Antibody Fv variants against a DUF433 domain-containing protein

The target is a DUF433 domain-containing protein from Cyanophyceae: MTHQELETQLLALTPTEKAEAIQILTQTLNQGSYRITKTPGVCGSEACIANTRIPIWLLVESRRLGITEAQLLNDYPHISAADLVNAWAYANAHPEEIAAAIDKNEAA

The starting Fv, its heavy (HC) and light (LC) chains each numbered sequentially, is: VH: QVQLVQSGAEVKKPGASVKVSCKASGYTFPSYRMHWVRQAPGQGLEWMGYIAPKYGKTKYNEKFKGKATMTSDTSASTAYMELSSLRSDDTAVYYCARALFLNFALDYWGQGTTVTVSS VL: DIVMTQSPSTLSASVGDRVTITCKASQSGDGFLAWYQQKPGKAPKLLISDTTNLRSGVPSRFSGSGSGTEFTLTISSLQPDDFATYFCQQANYRGSTFGQGTKLEIK

Here is the predicted structure of the unmutated complex.
Amino acid sequence: MTHQELETQLLALTPTEKAEAIQILTQTLNQGSYRITKTPGVCGSEACIANTRIPIWLLVESRRLGITEAQLLNDYPHISAADLVNAWAYANAHPEEIAAAIDKNEAA
Amino acid sequence: QVQLVQSGAEVKKPGASVKVSCKASGYTFPSYRMHWVRQAPGQGLEWMGYIAPKYGKTKYNEKFKGKATMTSDTSASTAYMELSSLRSDDTAVYYCARALFLNFALDYWGQGTTVTVSS
Amino acid sequence: DIVMTQSPSTLSASVGDRVTITCKASQSGDGFLAWYQQKPGKAPKLLISDTTNLRSGVPSRFSGSGSGTEFTLTISSLQPDDFATYFCQQANYRGSTFGQGTKLEIK
Repeated sequence: MTHQELETQLLALTPTEKAEAIQILTQTLNQGSYRITKTPGVCGSEACIANTRIPIWLLVESRRLGITEAQLLNDYPHISAADLVNAWAYANAHPEEIAAAIDKNEAA
Repeated sequence: QVQLVQSGAEVKKPGASVKVSCKASGYTFPSYRMHWVRQAPGQGLEWMGYIAPKYGKTKYNEKFKGKATMTSDTSASTAYMELSSLRSDDTAVYYCARALFLNFALDYWGQGTTVTVSS
Repeated sequence: DIVMTQSPSTLSASVGDRVTITCKASQSGDGFLAWYQQKPGKAPKLLISDTTNLRSGVPSRFSGSGSGTEFTLTISSLQPDDFATYFCQQANYRGSTFGQGTKLEIK
């Protein structure tokens, strides 16, 4: 989604919808920083969804390959939609880290 | 519905080669790694390697480097494994299997292809 | 490479029994642990991924547990359909290793 497309959609919201969107986004962002961890001995200390061995770089790679969030949630029932949102927020905030991890681990 | 259909049984002499096929349907073939697993008669499972069809990337168990060659044809949704310089201890059932992306478990398997190498 | 060692190699049990199969890794790693069931002449079937995650359609009498180097598959009340060979597997993006298998036989 482009910046212009996102802006158009957000500006079209009613005042009530804007307030709800702000609340949802604020809650998601606050949870994201506490739900992504780097743990020694887990995923080579790479950023992972908390309490899992699922590295953020692998989630980013799955998205690039066209694996949908619906497929991920169906195939991995212990992963929540909030976990995926937090993973995307992390990847957006750390693009060089994620790209380097993909290069190191996939070589593709 | 995900389905993997392998080519039929093969009988070969020592020194020959064989190419096993694995045709995939019911999912986006290039997005998932395809693994190959062998099982010698009366023995356990042995991981041979995988191919990631989108980029043609392969990874081999060291034991099978130089013996096995894994390829794919994305337009045909088909993975291949070629075994060269066959010996009698290459006699086994060879399976293809799709890996789950995040945890690498093999969630769908082909029916297996029996390769018999005898003098 | 990680070596996966299963125990026991063969297990005799009766319908209704609780059985436990153990899988030990030679070292702790960042791989994922899965369990497979294989019946004679058939391809293996995935039962459990990531140590505890039961696959859709697998009966709830199957469960997995463990961490570090030691993992277990438990069948809480053995049924006739459960007589088969069971394999553990540890895998990541670098590769995969199977245990040698455990044959579960009717007593």

All structures and changes in binding here are computed predictions, not laboratory measurements.

Per the model, changing LC aspartate 30 to tryptophan probably lowers affinity for the target. Neither this candidate nor the starting Fv can be placed reliably on the target, so contacts offer no explanation. The starting Fv remains the parent, the design on which substitutions are made.

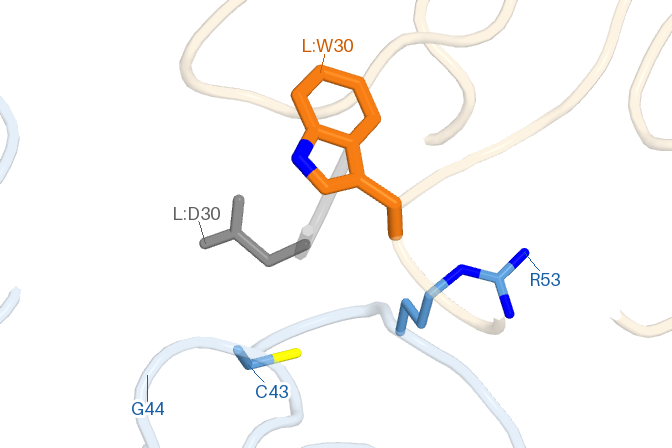
LC aspartate 30 (gray) to tryptophan (orange), with target Cys43, Gly44 and Arg53 (blue). Each close-up shows one of several predicted models, with close polar atoms joined by dashes; the discussion ignores those that don't recur across predictions.

With HC phenylalanine 101 changed to proline, predicted affinity increases relative to the parent. The complex now has a defined arrangement, with this CDR-H3 proline resting against target Ile67 and Tyr76. Its compact ring may fit that hydrophobic surface better, or help shape the loop. The candidate becomes the parent.

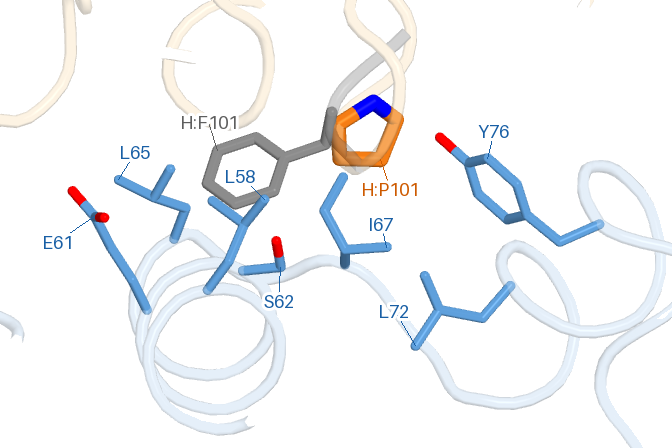
HC phenylalanine 101 to proline, with target residues including Ile67, Leu72 and Tyr76.

The binder is modified by HC serine 31 to isoleucine, and its modelled affinity falls. In CDR-H1, serine hydrogen-bonds to the backbone of target Leu65. Isoleucine lies against target Leu65, Gly66 and Ile67 but has no hydroxyl, and the added contact apparently does not repay the lost bond. Serine stays.

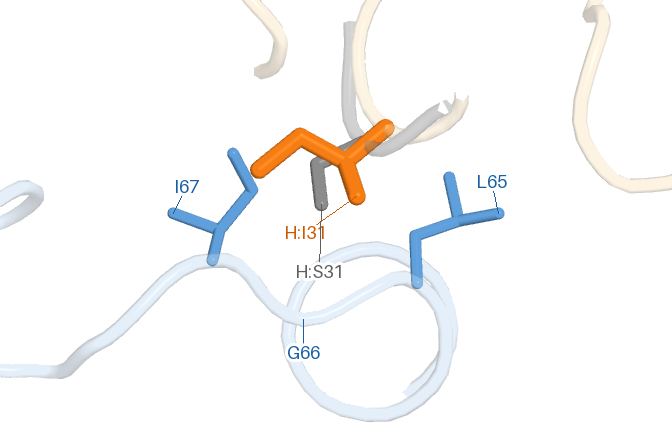
HC serine 31 to isoleucine, with target Leu65, Gly66 and Ile67.

The model suggests that HC lysine 57 to arginine boosts affinity. The CDR-H2 lysine reaches only target Glu106, through a salt bridge. Arginine pairs with target Glu61 and Asp103, hydrogen-bonds to the Glu106 backbone and lies along Ile102 and Ala107. Its broad guanidinium group seems to suit this acidic patch, despite the nearby positive charge of target Arg64. This substitution is carried forward.

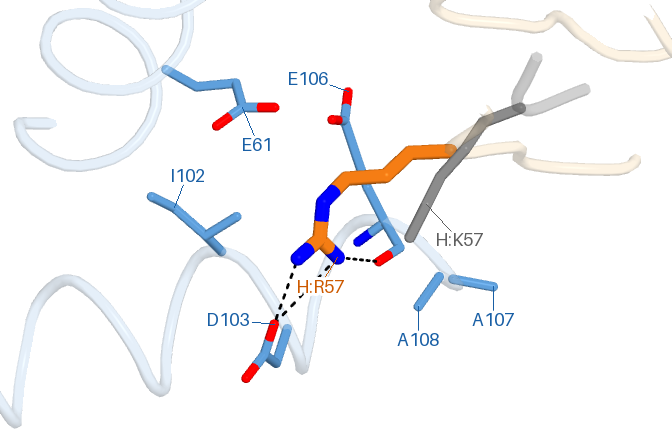
HC lysine 57 to arginine, with target residues including Glu61, Asp103 and Glu106.

For the candidate carrying HC phenylalanine 104 to lysine, computed affinity drops below the parent's. The CDR-H3 ring covers target Leu58, whereas lysine meets target Tyr76 instead. Giving up a hydrophobic partner for that leucine is the likely cost, and phenylalanine is kept.

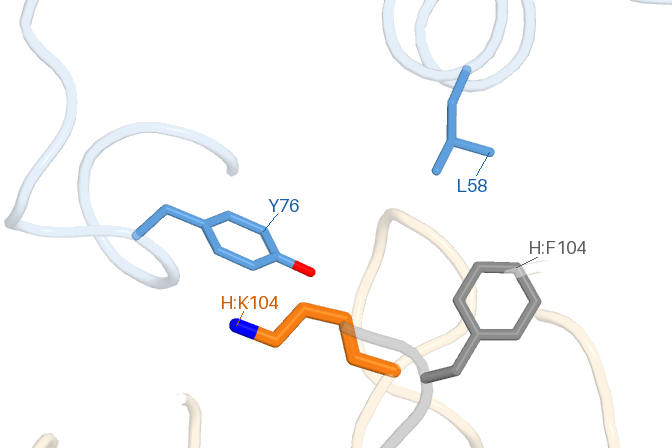
HC phenylalanine 104 to lysine, with target Leu58 and Tyr76.

HC lysine 59 to glutamine and HC leucine 102 to methionine go in together, and predicted affinity falls sharply. Glutamine loses the CDR-H2 lysine's hydrogen bond to the backbone of target Asn105, while methionine keeps the CDR-H3 leucine's partners, target Ile54, Leu58, Leu59, Leu72 and Tyr76. HC Arg33 and HC Tyr50 also lose their bonds to target Glu106. The weakened polar network may be responsible, but neither substitution is tested alone. Both are dropped.

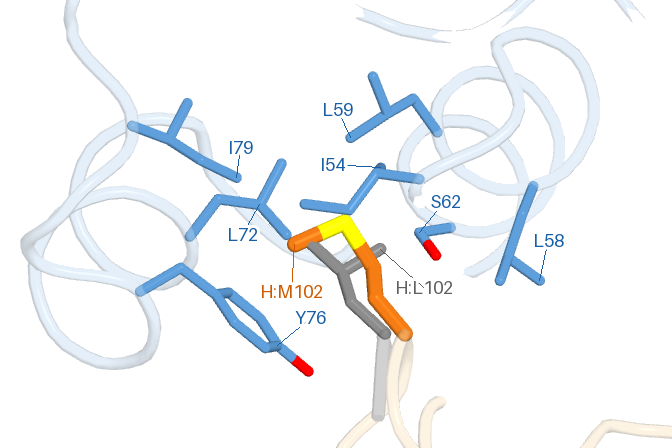
HC leucine 102 to methionine, with target residues including Ile54, Leu58, Leu59, Leu72 and Tyr76.

Per the model, HC proline 101 to methionine with LC tyrosine 93 to leucine probably lowers affinity a great deal. Methionine trades the proline's side-chain partners for target Ser62 and Leu65. In CDR-L3, tyrosine hydrogen-bonds to the backbone of target Cys43 and spans Cys43, Pro55, Trp57 and Asn105; leucine reaches only Asn105. Either change could account for the loss, and the parent stands.

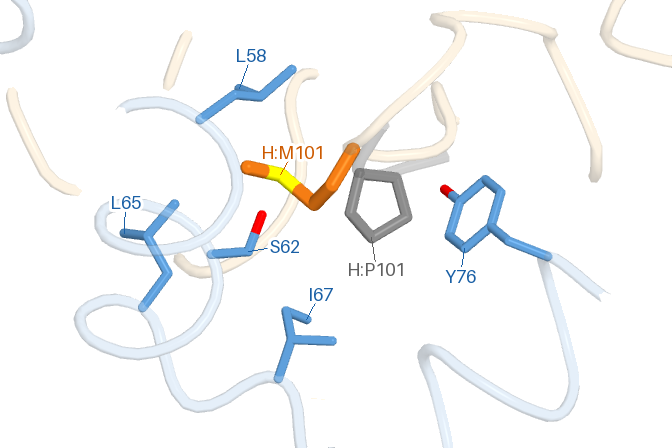
HC proline 101 to methionine, with target Leu58, Ser62, Leu65, Ile67 and Tyr76.

With HC proline 30 to threonine and HC asparagine 103 to threonine, predicted affinity increases greatly over the parent. HC position 30, in CDR-H1, only grazes target Leu65 either way. In CDR-H3, asparagine merely brushes target Tyr76, whereas threonine sits against Asp75 and Tyr76 and hydrogen-bonds to Asp75 through both backbone and side chain. HC Leu100 and HC Pro101 gain contact with that aspartate too. The contacts point toward HC Thr103, although the effects cannot be separated. Both substitutions pass into the new parent.

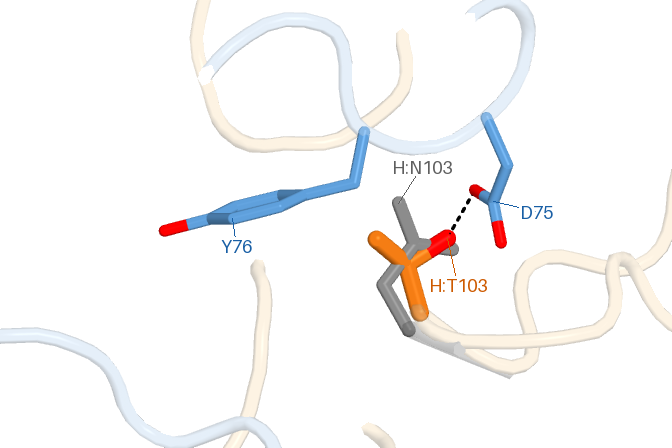
HC asparagine 103 to threonine, with target Asp75 and Tyr76.

The binder takes HC threonine 30 to arginine and HC arginine 57 to lysine, and its modelled affinity holds about steady. HC position 30 still only skims target Leu65. Lysine keeps contact with target Glu106 but loses the Asp103 salt bridge and the reach to Ile102 and Ala107. Given the earlier advantage of HC Arg57, the contacts do not explain the tie. The parent is retained.

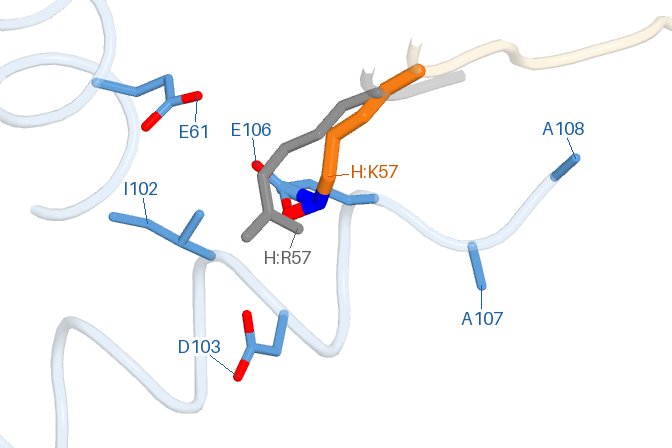
HC arginine 57 to lysine, with target residues including Ile102, Asp103, Glu106 and Ala107.

According to the model, LC phenylalanine 32 to tyrosine probably lowers affinity steeply. The CDR-L1 phenylalanine nestles among target Arg53, Ile54 and Tyr76, and tyrosine keeps only Arg53. HC Leu100 and HC Pro101 also lose contact with target Asp75. The site seems to accommodate an added hydroxyl poorly, so phenylalanine stays.

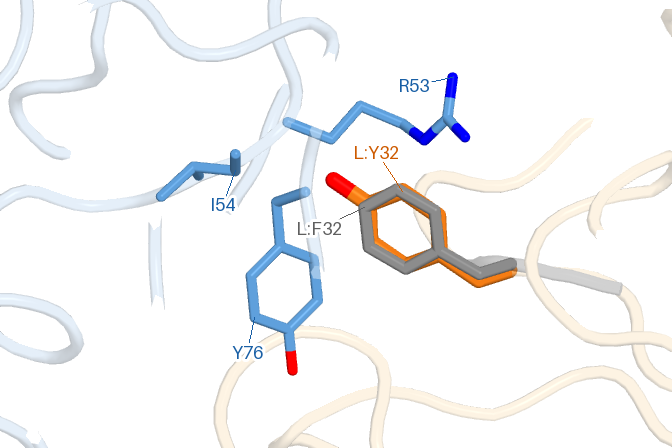
LC phenylalanine 32 to tyrosine, with target Arg53, Ile54 and Tyr76.

For LC glycine 31 to phenylalanine, computed affinity roughly matches the parent's. The glycine's backbone hydrogen bond to target Arg53 gives way to a glancing contact, while neighbouring LC Asp30 picks up target Val42. These changes in CDR-L1 may offset each other, and the substitution is not adopted.

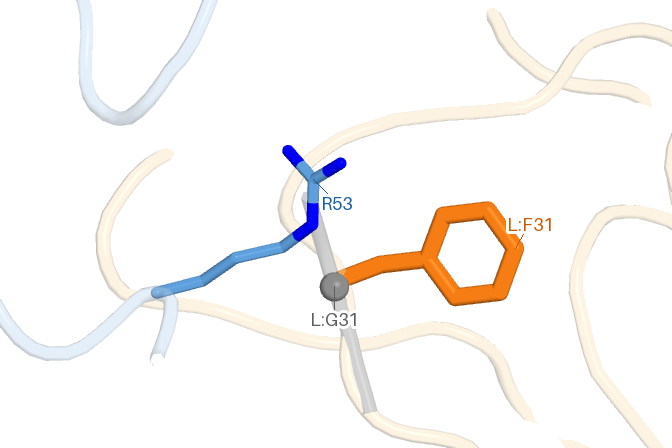
LC glycine 31 to phenylalanine, with target Arg53.

HC lysine 54 to methionine and HC proline 101 to isoleucine are introduced, and expected affinity falls a long way. In CDR-H2, methionine stays against target Leu65 but cannot supply the lysine's hydrogen bond to the Arg64 backbone. Isoleucine retains target Ile67 and Leu72 and now meets Asp75 through a backbone hydrogen bond. The lost lysine bond or a less constrained CDR-H3 could be at fault. Neither substitution is kept.

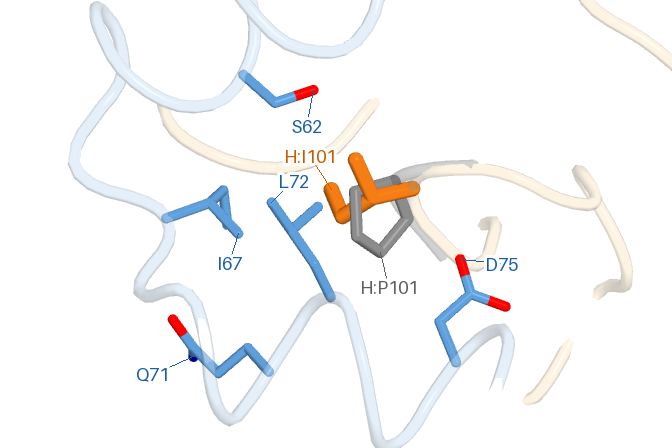
HC proline 101 to isoleucine, with target residues including Ile67, Leu72 and Asp75.

Per the model, HC leucine 100 to arginine with LC phenylalanine 32 to glutamate probably lowers affinity. The CDR-H3 leucine leans on target Asp75; arginine bonds to that residue's backbone and contacts Tyr76. Glutamate hardly reaches target Arg53, despite the opposite charge, and gives up the ring's contacts with Ile54 and Tyr76. That fits a preference for a nonpolar ring at LC position 32, though the arginine may contribute. The parent is unchanged.

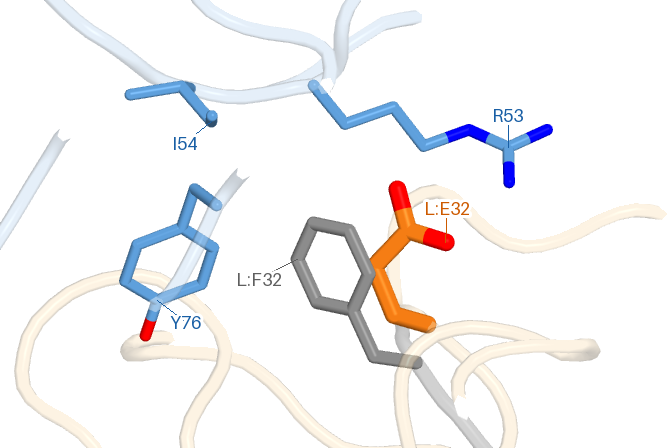
LC phenylalanine 32 to glutamate, with target Arg53, Ile54 and Tyr76.

With HC arginine 33 changed to asparagine, predicted affinity is far below the parent's. The CDR-H1 arginine forms a salt bridge with target Glu106, while the shorter, neutral asparagine finds no lasting partner. HC Tyr50 loses its hold on the same glutamate, suggesting that the arginine anchors a small network. Arginine stays.

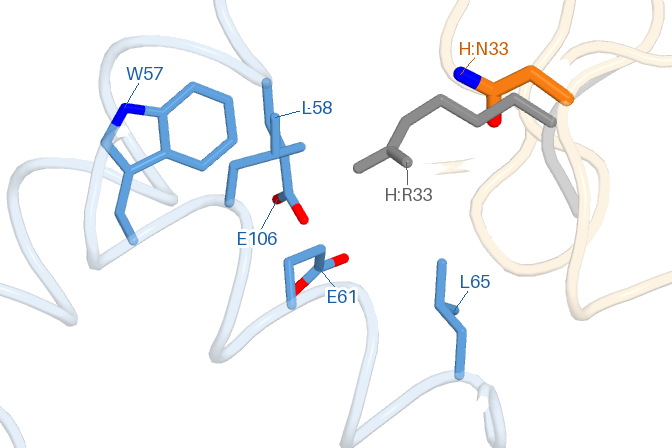
HC arginine 33 to asparagine, with target residues including Trp57, Glu61 and Glu106.

The binder is altered by LC aspartate 30 to glutamate, and its computed affinity is about the same. Both acids hydrogen-bond to the backbone of target Cys43 and lie against Arg53. Glutamate adds target Val42 but loses a backbone hydrogen bond to Arg53. The extra length appears tolerated without benefit, and the parent keeps aspartate.

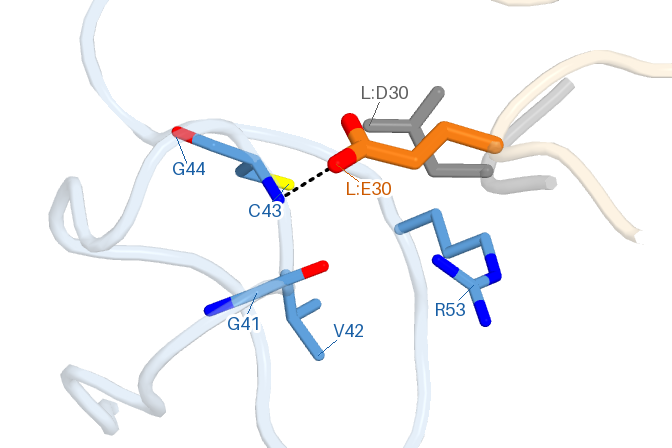
LC aspartate 30 to glutamate, with target residues including Val42, Cys43 and Arg53.

The model indicates that HC proline 101 to methionine with LC glycine 31 to tryptophan greatly lowers affinity. Methionine extends to target Ser62 and Leu65 but leaves Asp75. Tryptophan loses the glycine's bond to target Arg53 and makes no stable contact, and further off HC Arg57 loses its salt bridge to target Asp103. Since LC position 31 tolerates phenylalanine, suspicion falls on losing the proline, although tryptophan is bulkier still. The candidate is set aside.

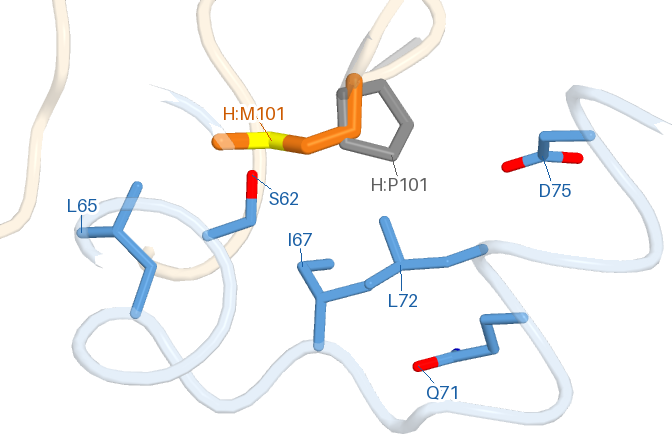
HC proline 101 to methionine, with target residues including Ser62, Leu65, Ile67, Leu72 and Asp75.

For HC leucine 100 to arginine with LC aspartate 30 to glutamine, predicted affinity decreases sharply relative to the parent. Arginine only skirts target Asp75 and Tyr76, where leucine rests on Asp75, and glutamine loses the aspartate's bonds to target Cys43 and Arg53. Alongside the glutamate result, this suggests that LC position 30 prefers an acid, but the pairing leaves that uncertain. Neither substitution is carried forward.

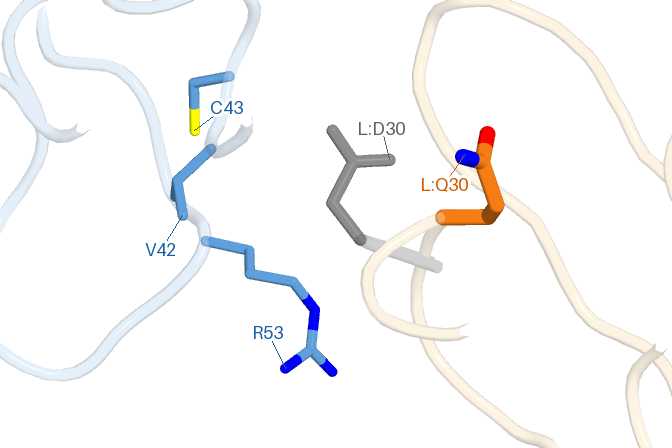
LC aspartate 30 to glutamine, with target Val42, Cys43 and Arg53.

The best design overall carries four HC substitutions: proline 30 to threonine, lysine 57 to arginine, phenylalanine 101 to proline and asparagine 103 to threonine. Its interface is modelled with confidence, and it is predicted to bind far better than the starting Fv.

Its sequence is: VH: QVQLVQSGAEVKKPGASVKVSCKASGYTFTSYRMHWVRQAPGQGLEWMGYIAPKYGRTKYNEKFKGKATMTSDTSASTAYMELSSLRSDDTAVYYCARALPLTFALDYWGQGTTVTVSS VL: DIVMTQSPSTLSASVGDRVTITCKASQSGDGFLAWYQQKPGKAPKLLISDTTNLRSGVPSRFSGSGSGTEFTLTISSLQPDDFATYFCQQANYRGSTFGQGTKLEIK

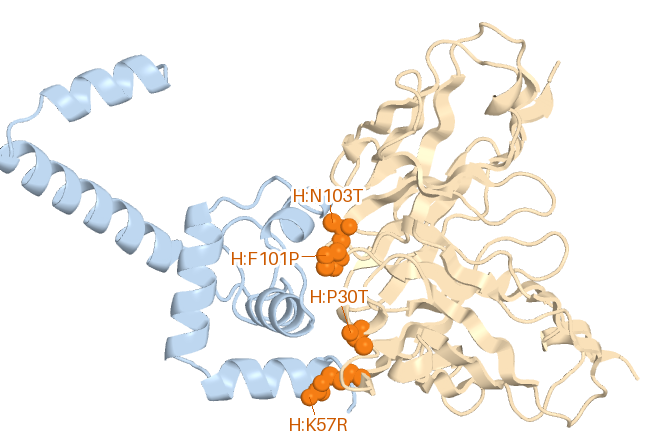
The whole final complex, with the target pale blue, the binder pale orange and the side chains that differ from the start as orange spheres.

The predictions favor a binder that covers the target's hydrophobic surface with CDR-H3. That means a compact HC Pro101 against target Ile67 and Leu72, an aliphatic HC Leu102 among target Ile54, Leu58, Leu59, Leu72 and Tyr76, and an aromatic HC Phe104 over target Leu58. Beside them, HC Thr103 offers a hydroxyl to target Asp75. LC Phe32 extends the cover to target Arg53, Ile54 and Tyr76, and LC Tyr93 to target Cys43, Pro55 and Trp57.

Around this core, they favor long positive side chains facing the acidic end of the target, with HC Arg33 on target Glu106 and HC Arg57 on target Asp103. They also favor keeping hydrogen bonds to the target backbone, from HC Ser31 and, less certainly, from HC Lys54, HC Lys59 and an acid at LC position 30. HC position 30 and LC position 31 appear to allow some variety. The model argues against a polar group at LC position 32, a lysine at HC position 104, a hydrophobic replacement for HC Ser31 and the loss of HC Arg33. Larger residues at HC position 101 also look unfavorable, though most of that evidence comes from paired substitutions.